Tuning a minibinder against a phage tail assembly protein

The target was a phage tail assembly protein from Cyanobacteriota. Its binding site was mostly helical, with a few loop residues, and mixed leucine-rich hydrophobic patches with acidic side chains.

Target sequence: MDDSMGFAFVLPKGLVDEGGKVHREGVMRFATAKDEIIGDRHPNVFDYPDYRALVMLSRTIEQLGTLPSVTPEALENLFLVDLDYLLDLYNSINPAEAELVMLGE

The starting design, an 81-residue minibinder: SAEVEAYIPELYEEKWREFVRRMQRAKARLAGLIGDEPDEEIIAAVELTDAELERVRARVDERISILGGVIRRRAARAAAQ

The predicted pose of the binder on its target:
């Protein structure tokens, strides 16, 4: 497993866990081919194709505050502004298309 | 939640404007009209073709679908408890 450079980030609002603790600071890494495969195969993606985005975020976010693990279920609790921010960050780090989308990053 | 649902139409318009600008900037850079530094006057003047606007719409639809899907997932999970 590659222990490559991570990209530090701070969520606009923060993820509020079940205990009311707010998690704002994190690190995102590059997605790998293994991550893509796991994302494609996740049980929830069959009926909810858009859930793939949460799976990919959960795989690539190495750390978010003091959460013991970053799971797709935990990310379902994000404020929409935070989810939107993370989707932008993910796409800037892992561009799917050539120049027209990613140059704006 | 109901608060989240109330934001979706406003968010769509916001994402549309944002993604249009991103496409304009990318096109301006490819055409050599700007470098690394943005120039908002030049970016805003870039015209997008119908095909480019359709791609922007598809990307906005995708983003809004993802955000909406999270809302639906939360509701389904809550109902199961």
């Amino acid at each position: 497993m590659d222990d490559s450079m991570g990209f530090a980030f701070v969520l606009p609002k923060g993820l509020v866990d079940e205990g009311g603790k707010v998690h704002r600071e994190g690190v995102m890494r590059f997605a790998t081919a293994k991550d893509e495969i796991i994302g494609d195969r996740h049980p929830n993606v069959f009926d909810y194709p858009d859930y793939r985005a949460l799976v990919m975020l959960s795989r690539t976010i190495e750390q978010l505050g003091t959460l013991p693990s970053v799971t797709p279920e935990a990310l379902e609790n994000l404020f929409l502004v935070d989810l939107d921010y993370l989707l932008d960050l993910y796409n800037s780090i892992n561009p799917a298309e050539a120049e027209l989308v990613m140059l704006g990053e | 939640s109901a608060e989240v649902e109330a934001y979706i139409p406003e968010l769509y318009e916001e994402k549309w404007r944002e993604f249009v600008r991103r496409m304009q900037r990318a096109k301006a850079r490819l055409a050599g009209l700007i470098g690394d530094e943005p120039d908002e006057e030049i970016i805003a003047a870039v015209e997008l073709t119908d095909a480019e606007l359709e791609r922007v719409r598809a990307r906005v639809d995708e983003r809004i679908s993802i955000l909406g899907g999270v809302i639906r997932r939360r509701a389904a999970r809550a109902a199961a408890q």

Every structure and every effect on binding described here was computed, not measured. Each variant was built on the best design so far, called the template, and compared with it.

At the start, the binder's third helix laid Ile66, Leu67, Val70 and Ile71 against the target's leucines, flanked by arginines. Its first helix contributed Lys15, Arg22 and Met23.

The first variant changed Arg63 to His and Arg77 to Tyr, and its predicted effect was strongly affinity-reducing. Arg63 had formed salt bridges with the target's Asp84 and Asp88 while leaning on Leu87, and Arg77 had paired with target Glu76 and hydrogen-bonded to Asn77. The mutant could not be placed reliably on the target. Losing positive charge against an acidic surface was a likely cause, though the two mutations could not be separated.

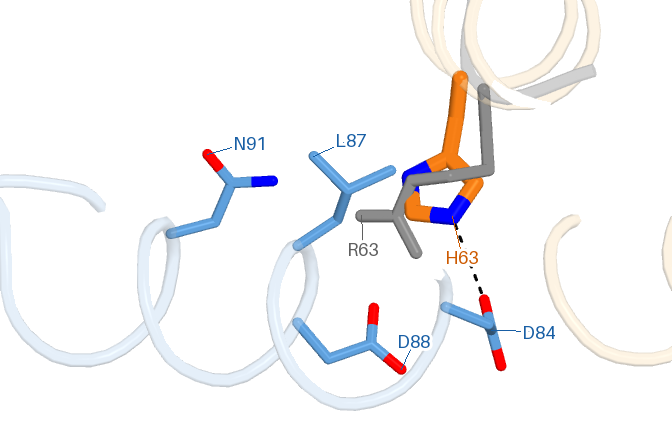
Binder Arg63 to His near Asp84, Leu87, Asp88 and Asn91, with the old side chain gray, the new one orange and the target's residues blue. Only one of the repeated predictions is pictured each time, with dashes for its possible hydrogen bonds; the text counts only contacts that most of the models share.

Once Ala26 was changed to Phe, the predicted interaction stayed about as it was. This first-helix alanine had only grazed the target's Leu100 and Leu103. The larger ring rested on Leu103, but binder Lys15 lost its close packing with target Asp84, perhaps offsetting the gain. The mutation was not kept.

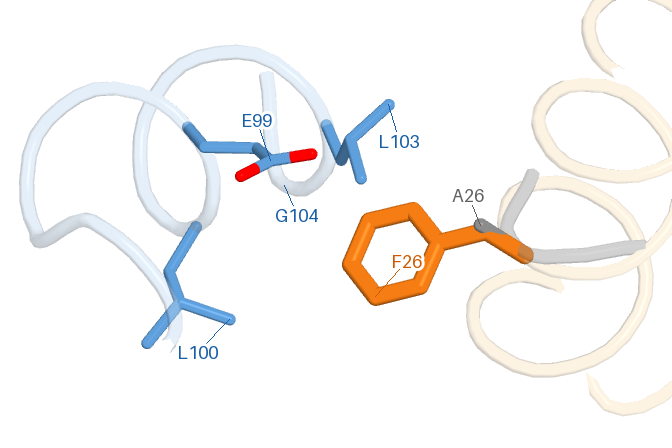
Binder Ala26 to Phe, with target Glu99, Leu100, Leu103 and Gly104.

As for Arg63 to Gln with Arg77 to Asn, predicted binding suffered badly, and no dependable bound arrangement emerged. Amides can form hydrogen bonds but carry no charge, which suggested that polarity alone could not replace the salt bridges to the target's acids.

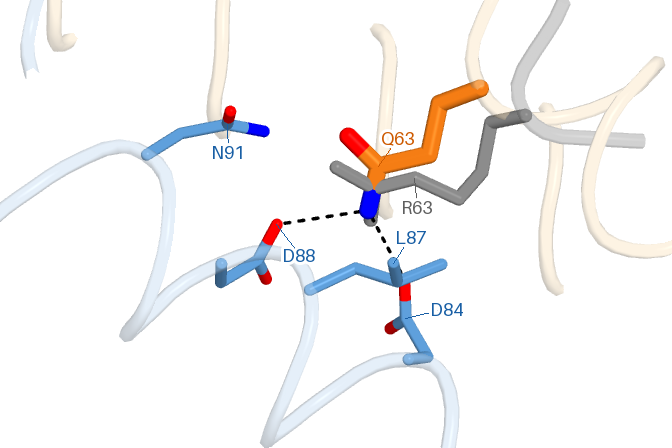
Binder Arg63 to Gln, with target Asp84, Leu87, Asp88 and Asn91.

The variant with Met23 to Tyr and Ala26 to Arg honestly looked like a wash in the prediction. Met23 had touched target Leu100, whereas the tyrosine met target Met102 and the arginine reached both Met102 and Leu103. This end of the target seemed to accept larger side chains without rewarding them.

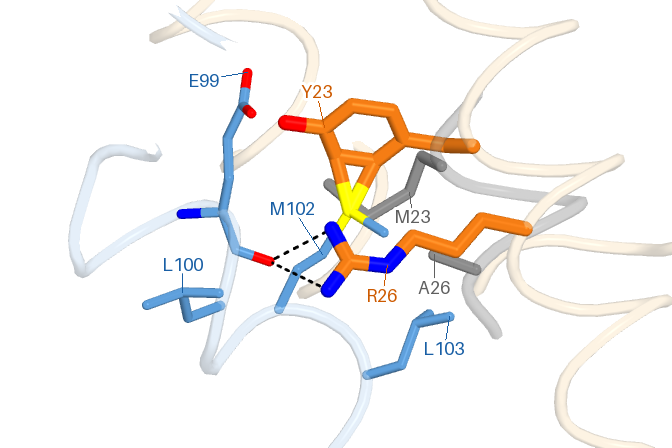
Binder Met23 to Tyr and Ala26 to Arg, with target Leu100, Met102 and Leu103.

Ile71 to Gln with Arg77 to Met was predicted to be affinity-reducing. Ile71 had sat against target Leu80, which the polar glutamine hardly reached, and the methionine gave up the arginine's hold on target Glu76 and Asn77. Either loss could have been responsible.

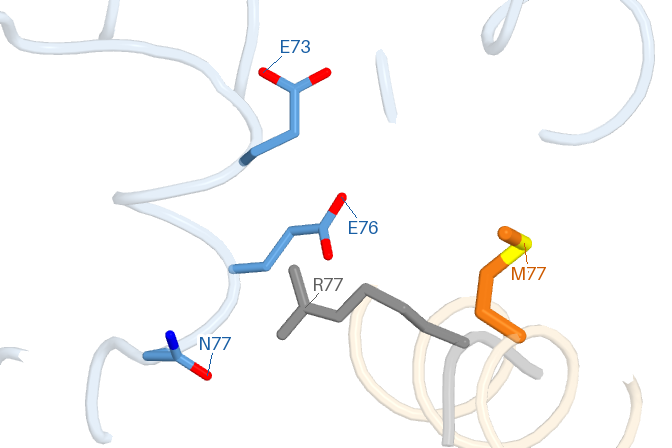
Binder Arg77 to Met, with target Glu73, Glu76 and Asn77.

Once Lys15 to Tyr and Ile66 to Val were made, the modelled interaction was severely undermined, leaving no trustworthy complex. Lys15 had formed a salt bridge with target Asp84, and Ile66 had nestled among target Asp50, Ala53 and Leu87. The variant removed a charge and trimmed a hydrophobic side chain together, so the blame was unclear.

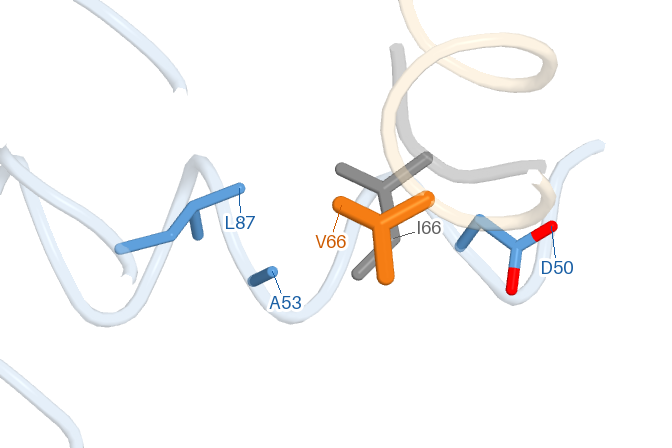
Binder Ile66 to Val, with target Asp50, Ala53 and Leu87.

With Lys15 to Leu alone, predicted binding suffered heavily, and the binder again found no convincing position. Leucine can mimic the greasy stem of lysine but not its charged tip, which pointed to the salt bridge with target Asp84 as an important anchor.

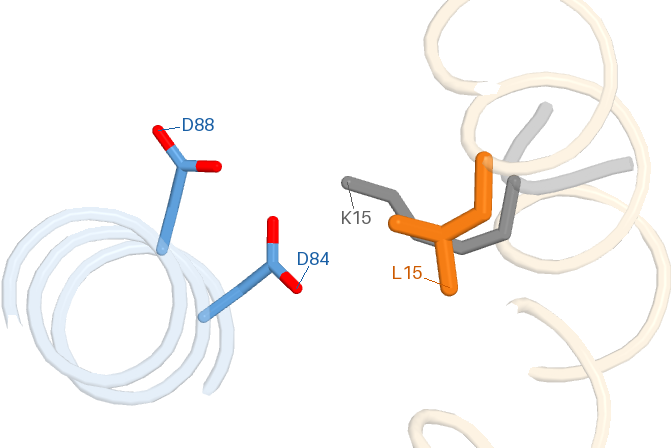
Binder Lys15 to Leu, with target Asp84 and Asp88.

The variant combining Met23 to Phe and Val70 to Ile looked like a step backward in the model. The phenylalanine only brushed target Leu100, where methionine had fitted closely, while the isoleucine met the same target residues as valine, Leu54 and Leu83. The extra bulk bought no new partners, and the starting design remained the template.

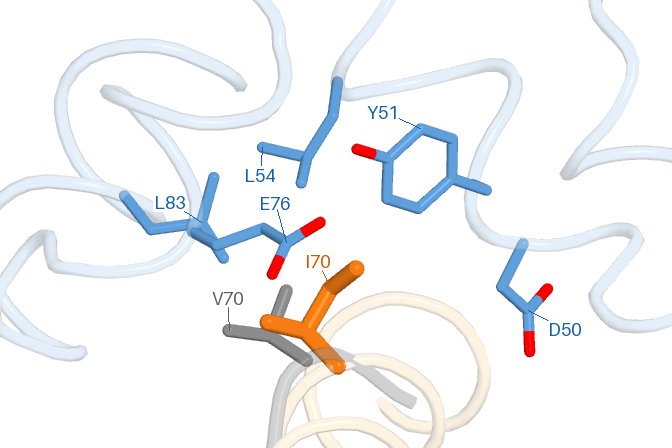
Binder Val70 to Ile, with target Tyr51, Leu54, Glu76 and Leu83.

Val70 to Met was computed to be affinity-enhancing, and this variant became the template. Methionine kept the contacts with target Leu54 and Leu83 and extended to Glu76 and Leu80, plausibly because a long, flexible chain can reach where branched valine and isoleucine cannot. Elsewhere, binder Arg59 met target Met102 and binder Arg73 gained a salt bridge to target Asp50. Binder Ser65 lost its hydrogen bond to that aspartate, and Lys15 lay less snugly against target Asp84 while keeping its salt bridge.

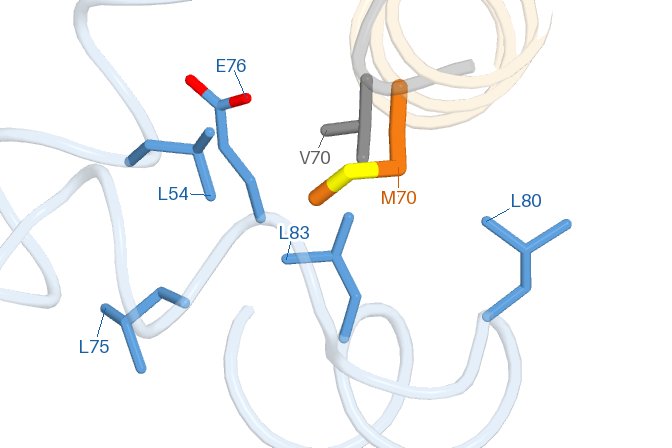
Binder Val70 to Met, with target Leu54, Glu76, Leu80 and Leu83.

Once Lys15 was changed to Asn, the predicted interaction was sharply weakened. The short, neutral side chain scarcely reached target Asp84. On the third helix, Met70 also let go of target Leu80, and Arg73 of target Asp50. With both hydrophobic and polar replacements faring poorly, position 15 appeared to need a positive charge on a long side chain.

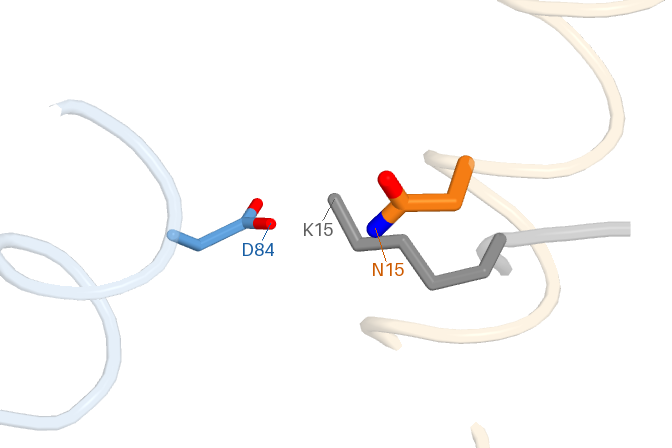
Binder Lys15 to Asn, with target Asp84.

In the case of Ala45 to Ser with Ala58 to Pro, predicted binding improved, and both were carried forward. Neither position, in the second and third helices respectively, had a lasting contact with the target before or after. Binder Arg59 even lost a salt bridge to target Glu99, and binder Arg73 lost touch with target Tyr51. The contacts did not explain the gain.

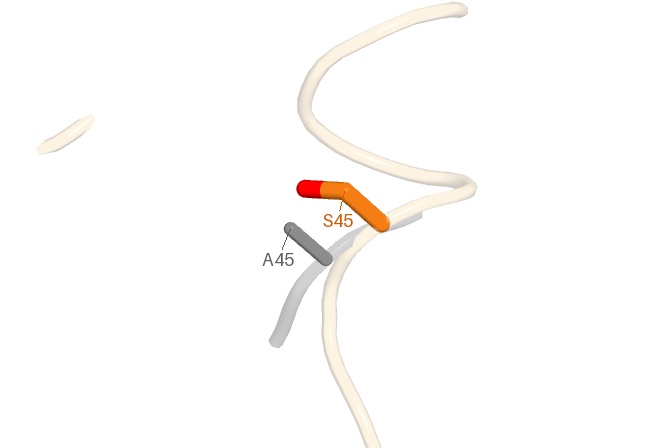
Binder Ala45 to Ser, with no target residue close enough to draw.

The variant with Arg59 to Asn and Arg63 to Gln frankly looked like a long step backward in the prediction, with no reliable placement on the target. In this template Arg59 had only skimmed target Glu99 and Met102, whereas Arg63 had bridged target Asp84 and Asp88. That made Arg63 the likelier cause, in line with its earlier replacements, although it had not been changed alone.

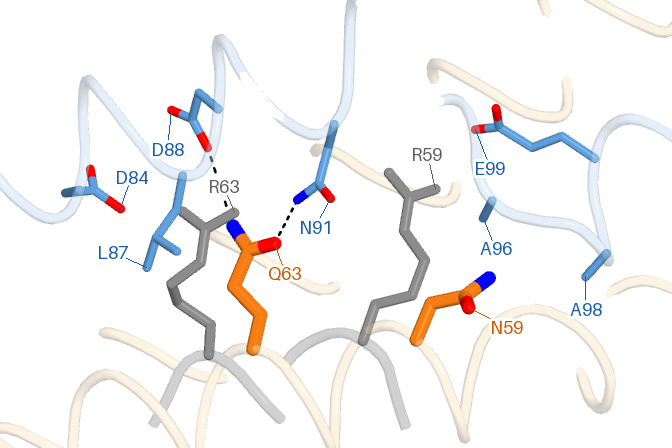
Binder Arg59 to Asn and Arg63 to Gln, with target Asp84, Leu87, Asp88 and Glu99.

Tyr7 to Phe came out as affinity-neutral in the model and was not kept. With or without its hydroxyl, this first-helix ring made only glancing contact with target Leu80, so the hydroxyl seemed to contribute little.

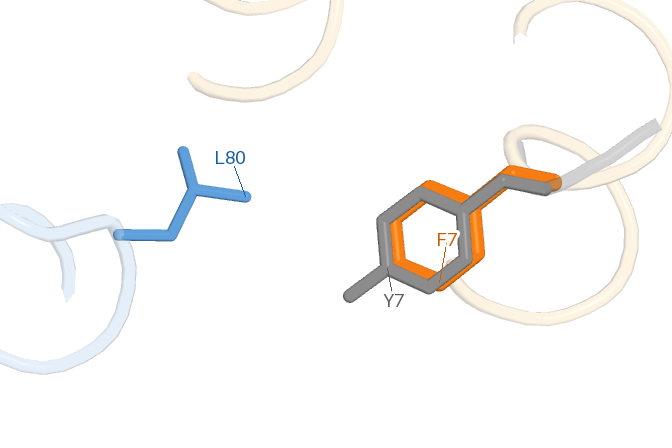
Binder Tyr7 to Phe, with target Leu80.

Once the binder's own Asp50 was changed to Pro, the predicted interaction was undermined. Neither residue engaged the target steadily, and binder Arg59 and Arg77 actually gained salt bridges to target Glu99 and Glu76, respectively. Proline may have disturbed this part of the third helix, but the contacts gave no explanation.

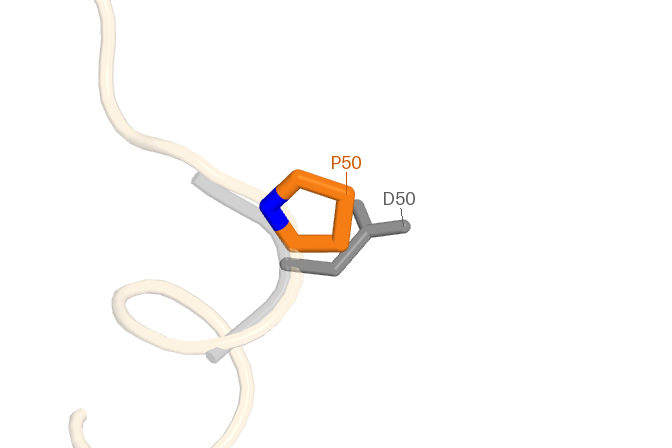
Binder Asp50 to Pro, with no target residue close enough to draw.

When it came to Pro9 to Ala with Leu30 to Arg, modelled binding improved, and both first-helix mutations entered the template. Position 9 stayed clear of the target. Leu30 had rested against target Leu103, and the arginine instead hydrogen-bonded to that residue's backbone. New packing also appeared between binder Tyr7 and target Leu80, binder Phe19 and target Met102, and binder Arg55 and target Val101. The binder may have settled more closely overall, but neither mutation could be credited alone.

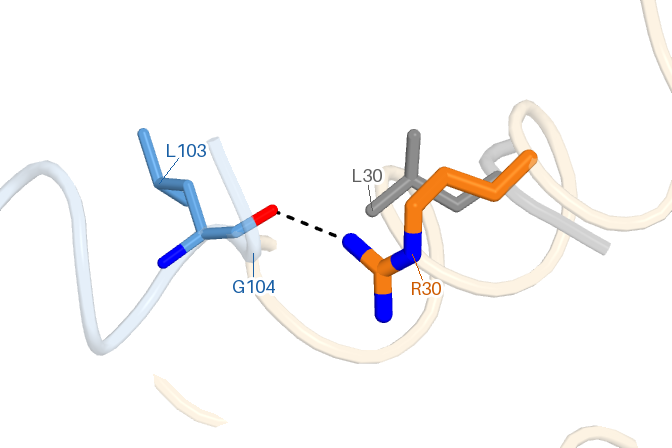
Binder Leu30 to Arg, with target Leu103 and Gly104.

The Ile71 to Val mutant looked like a wash for predicted binding, so isoleucine stayed. Valine still sat against target Leu80, unlike the earlier glutamine, suggesting that a slightly smaller hydrophobic side chain was enough.

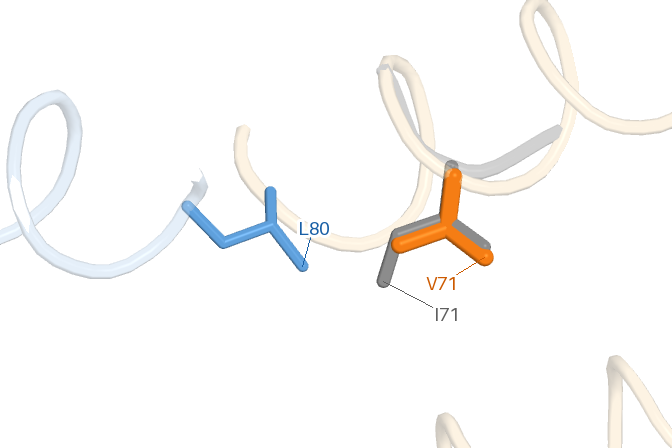
Binder Ile71 to Val, with target Leu80.

For Phe19 to Ile, the computed effect was affinity-reducing. The first-helix ring had lain against target Met102, and isoleucine made no lasting contact. Binder Ala26, Arg55 and Val56 also parted from target Leu103, Val101 and Met102, respectively. Aromatic rings pair well with methionine, and this one may have supported the surrounding patch.

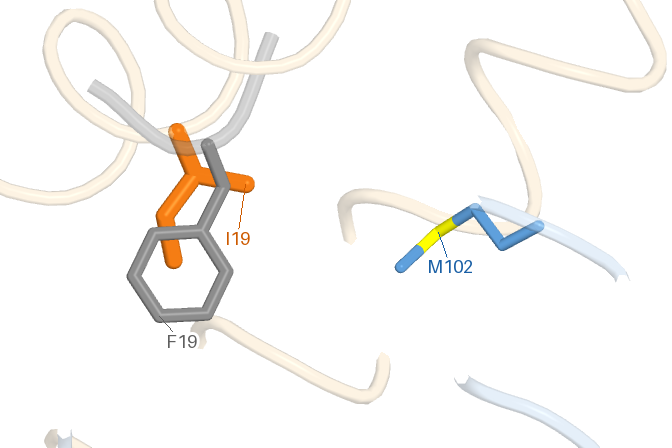
Binder Phe19 to Ile, with target Met102.

Once Glu18 to Pro and Arg22 to Lys were made, the modelled interaction was weakened. Proline removed a negative charge that had sat unfavorably near target Asp84, but it may also have strained the first helix. The lysine traded arginine's salt bridge with target Asp88 for one with Glu99 and touched Met102 and Leu103, while binder Arg55 gained a hydrogen bond to the backbone of target Val101. These additions apparently did not make up the cost.

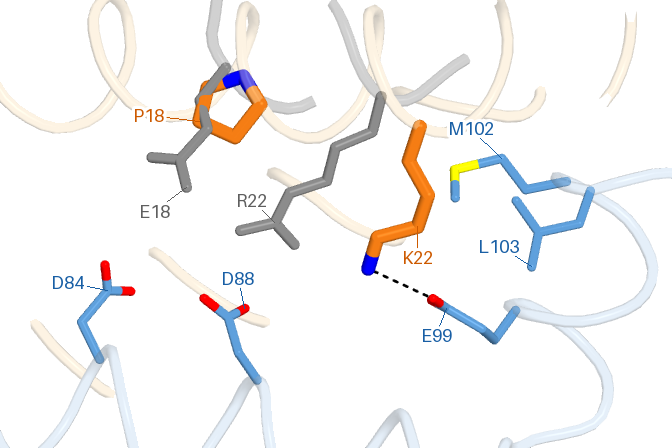
Binder Glu18 to Pro and Arg22 to Lys, with target Asp84, Asp88, Glu99, Met102 and Leu103.

As for Arg30 to Ala with Met70 to Val, predicted binding was essentially unaffected, and the template stood. Alanine lost the hydrogen bond to the backbone of target Leu103, and valine retreated to target Leu54 and Leu83. Binder Phe19, Arg59 and Leu67 also lost contact with target Met102, Ala98 and Asp84, respectively. The contacts did not explain why this cost so little, and the result cautioned against treating Arg30 or Met70 as indispensable.

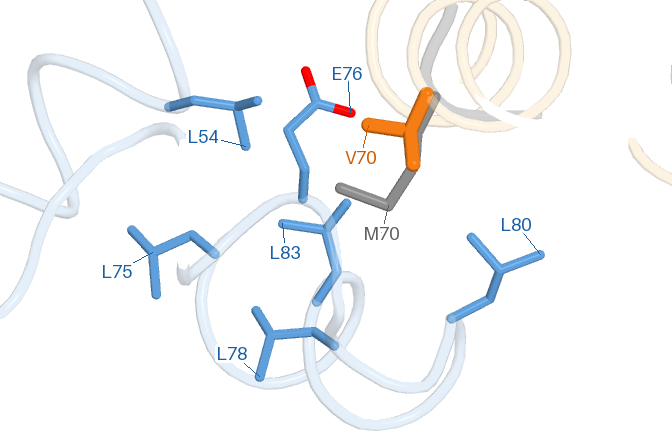
Binder Met70 to Val, with target Leu54, Glu76, Leu80 and Leu83.

The best design overall carried Pro9 to Ala, Leu30 to Arg, Ala45 to Ser, Ala58 to Pro and Val70 to Met. It was predicted to bind far better than the starting design, and its interface was modelled with confidence.

Final sequence: SAEVEAYIAELYEEKWREFVRRMQRAKARRAGLIGDEPDEEIIASVELTDAELERVRPRVDERISILGGMIRRRAARAAAQ

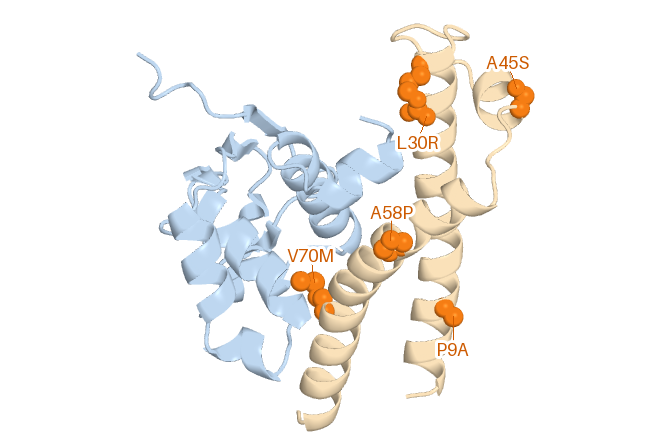
The whole final complex, with the target pale blue, the binder pale orange and the side chains that differ from the start as orange spheres.

Above all, the predictions favored long, positively charged side chains facing the target's Asp84 and Asp88. The evidence was clearest for binder Lys15, while Arg63 and, less strongly, Arg22 were supported only by paired mutations. Further along the third helix, Arg73 paired with target Asp50 and Glu76, and Arg74 hydrogen-bonded to the target's backbone.

They also favored a hydrophobic face at binder positions 66, 67, 70 and 71 against the target's leucines. Methionine reached furthest at 70, though its advantage seemed to depend on context, and either isoleucine or valine served at 71. Near target Met102, the binder did better with aromatic Phe19 than with isoleucine, while extra bulk at 23 or 26 brought no benefit. Positions away from the interface mattered too, and proline there accompanied both a gain and a loss. The changes to avoid, on these predictions, were neutralizing Lys15 or Arg63, giving up the ring at 19, placing proline at binder position 50 and, more tentatively, putting proline at 18 or a polar side chain at 71.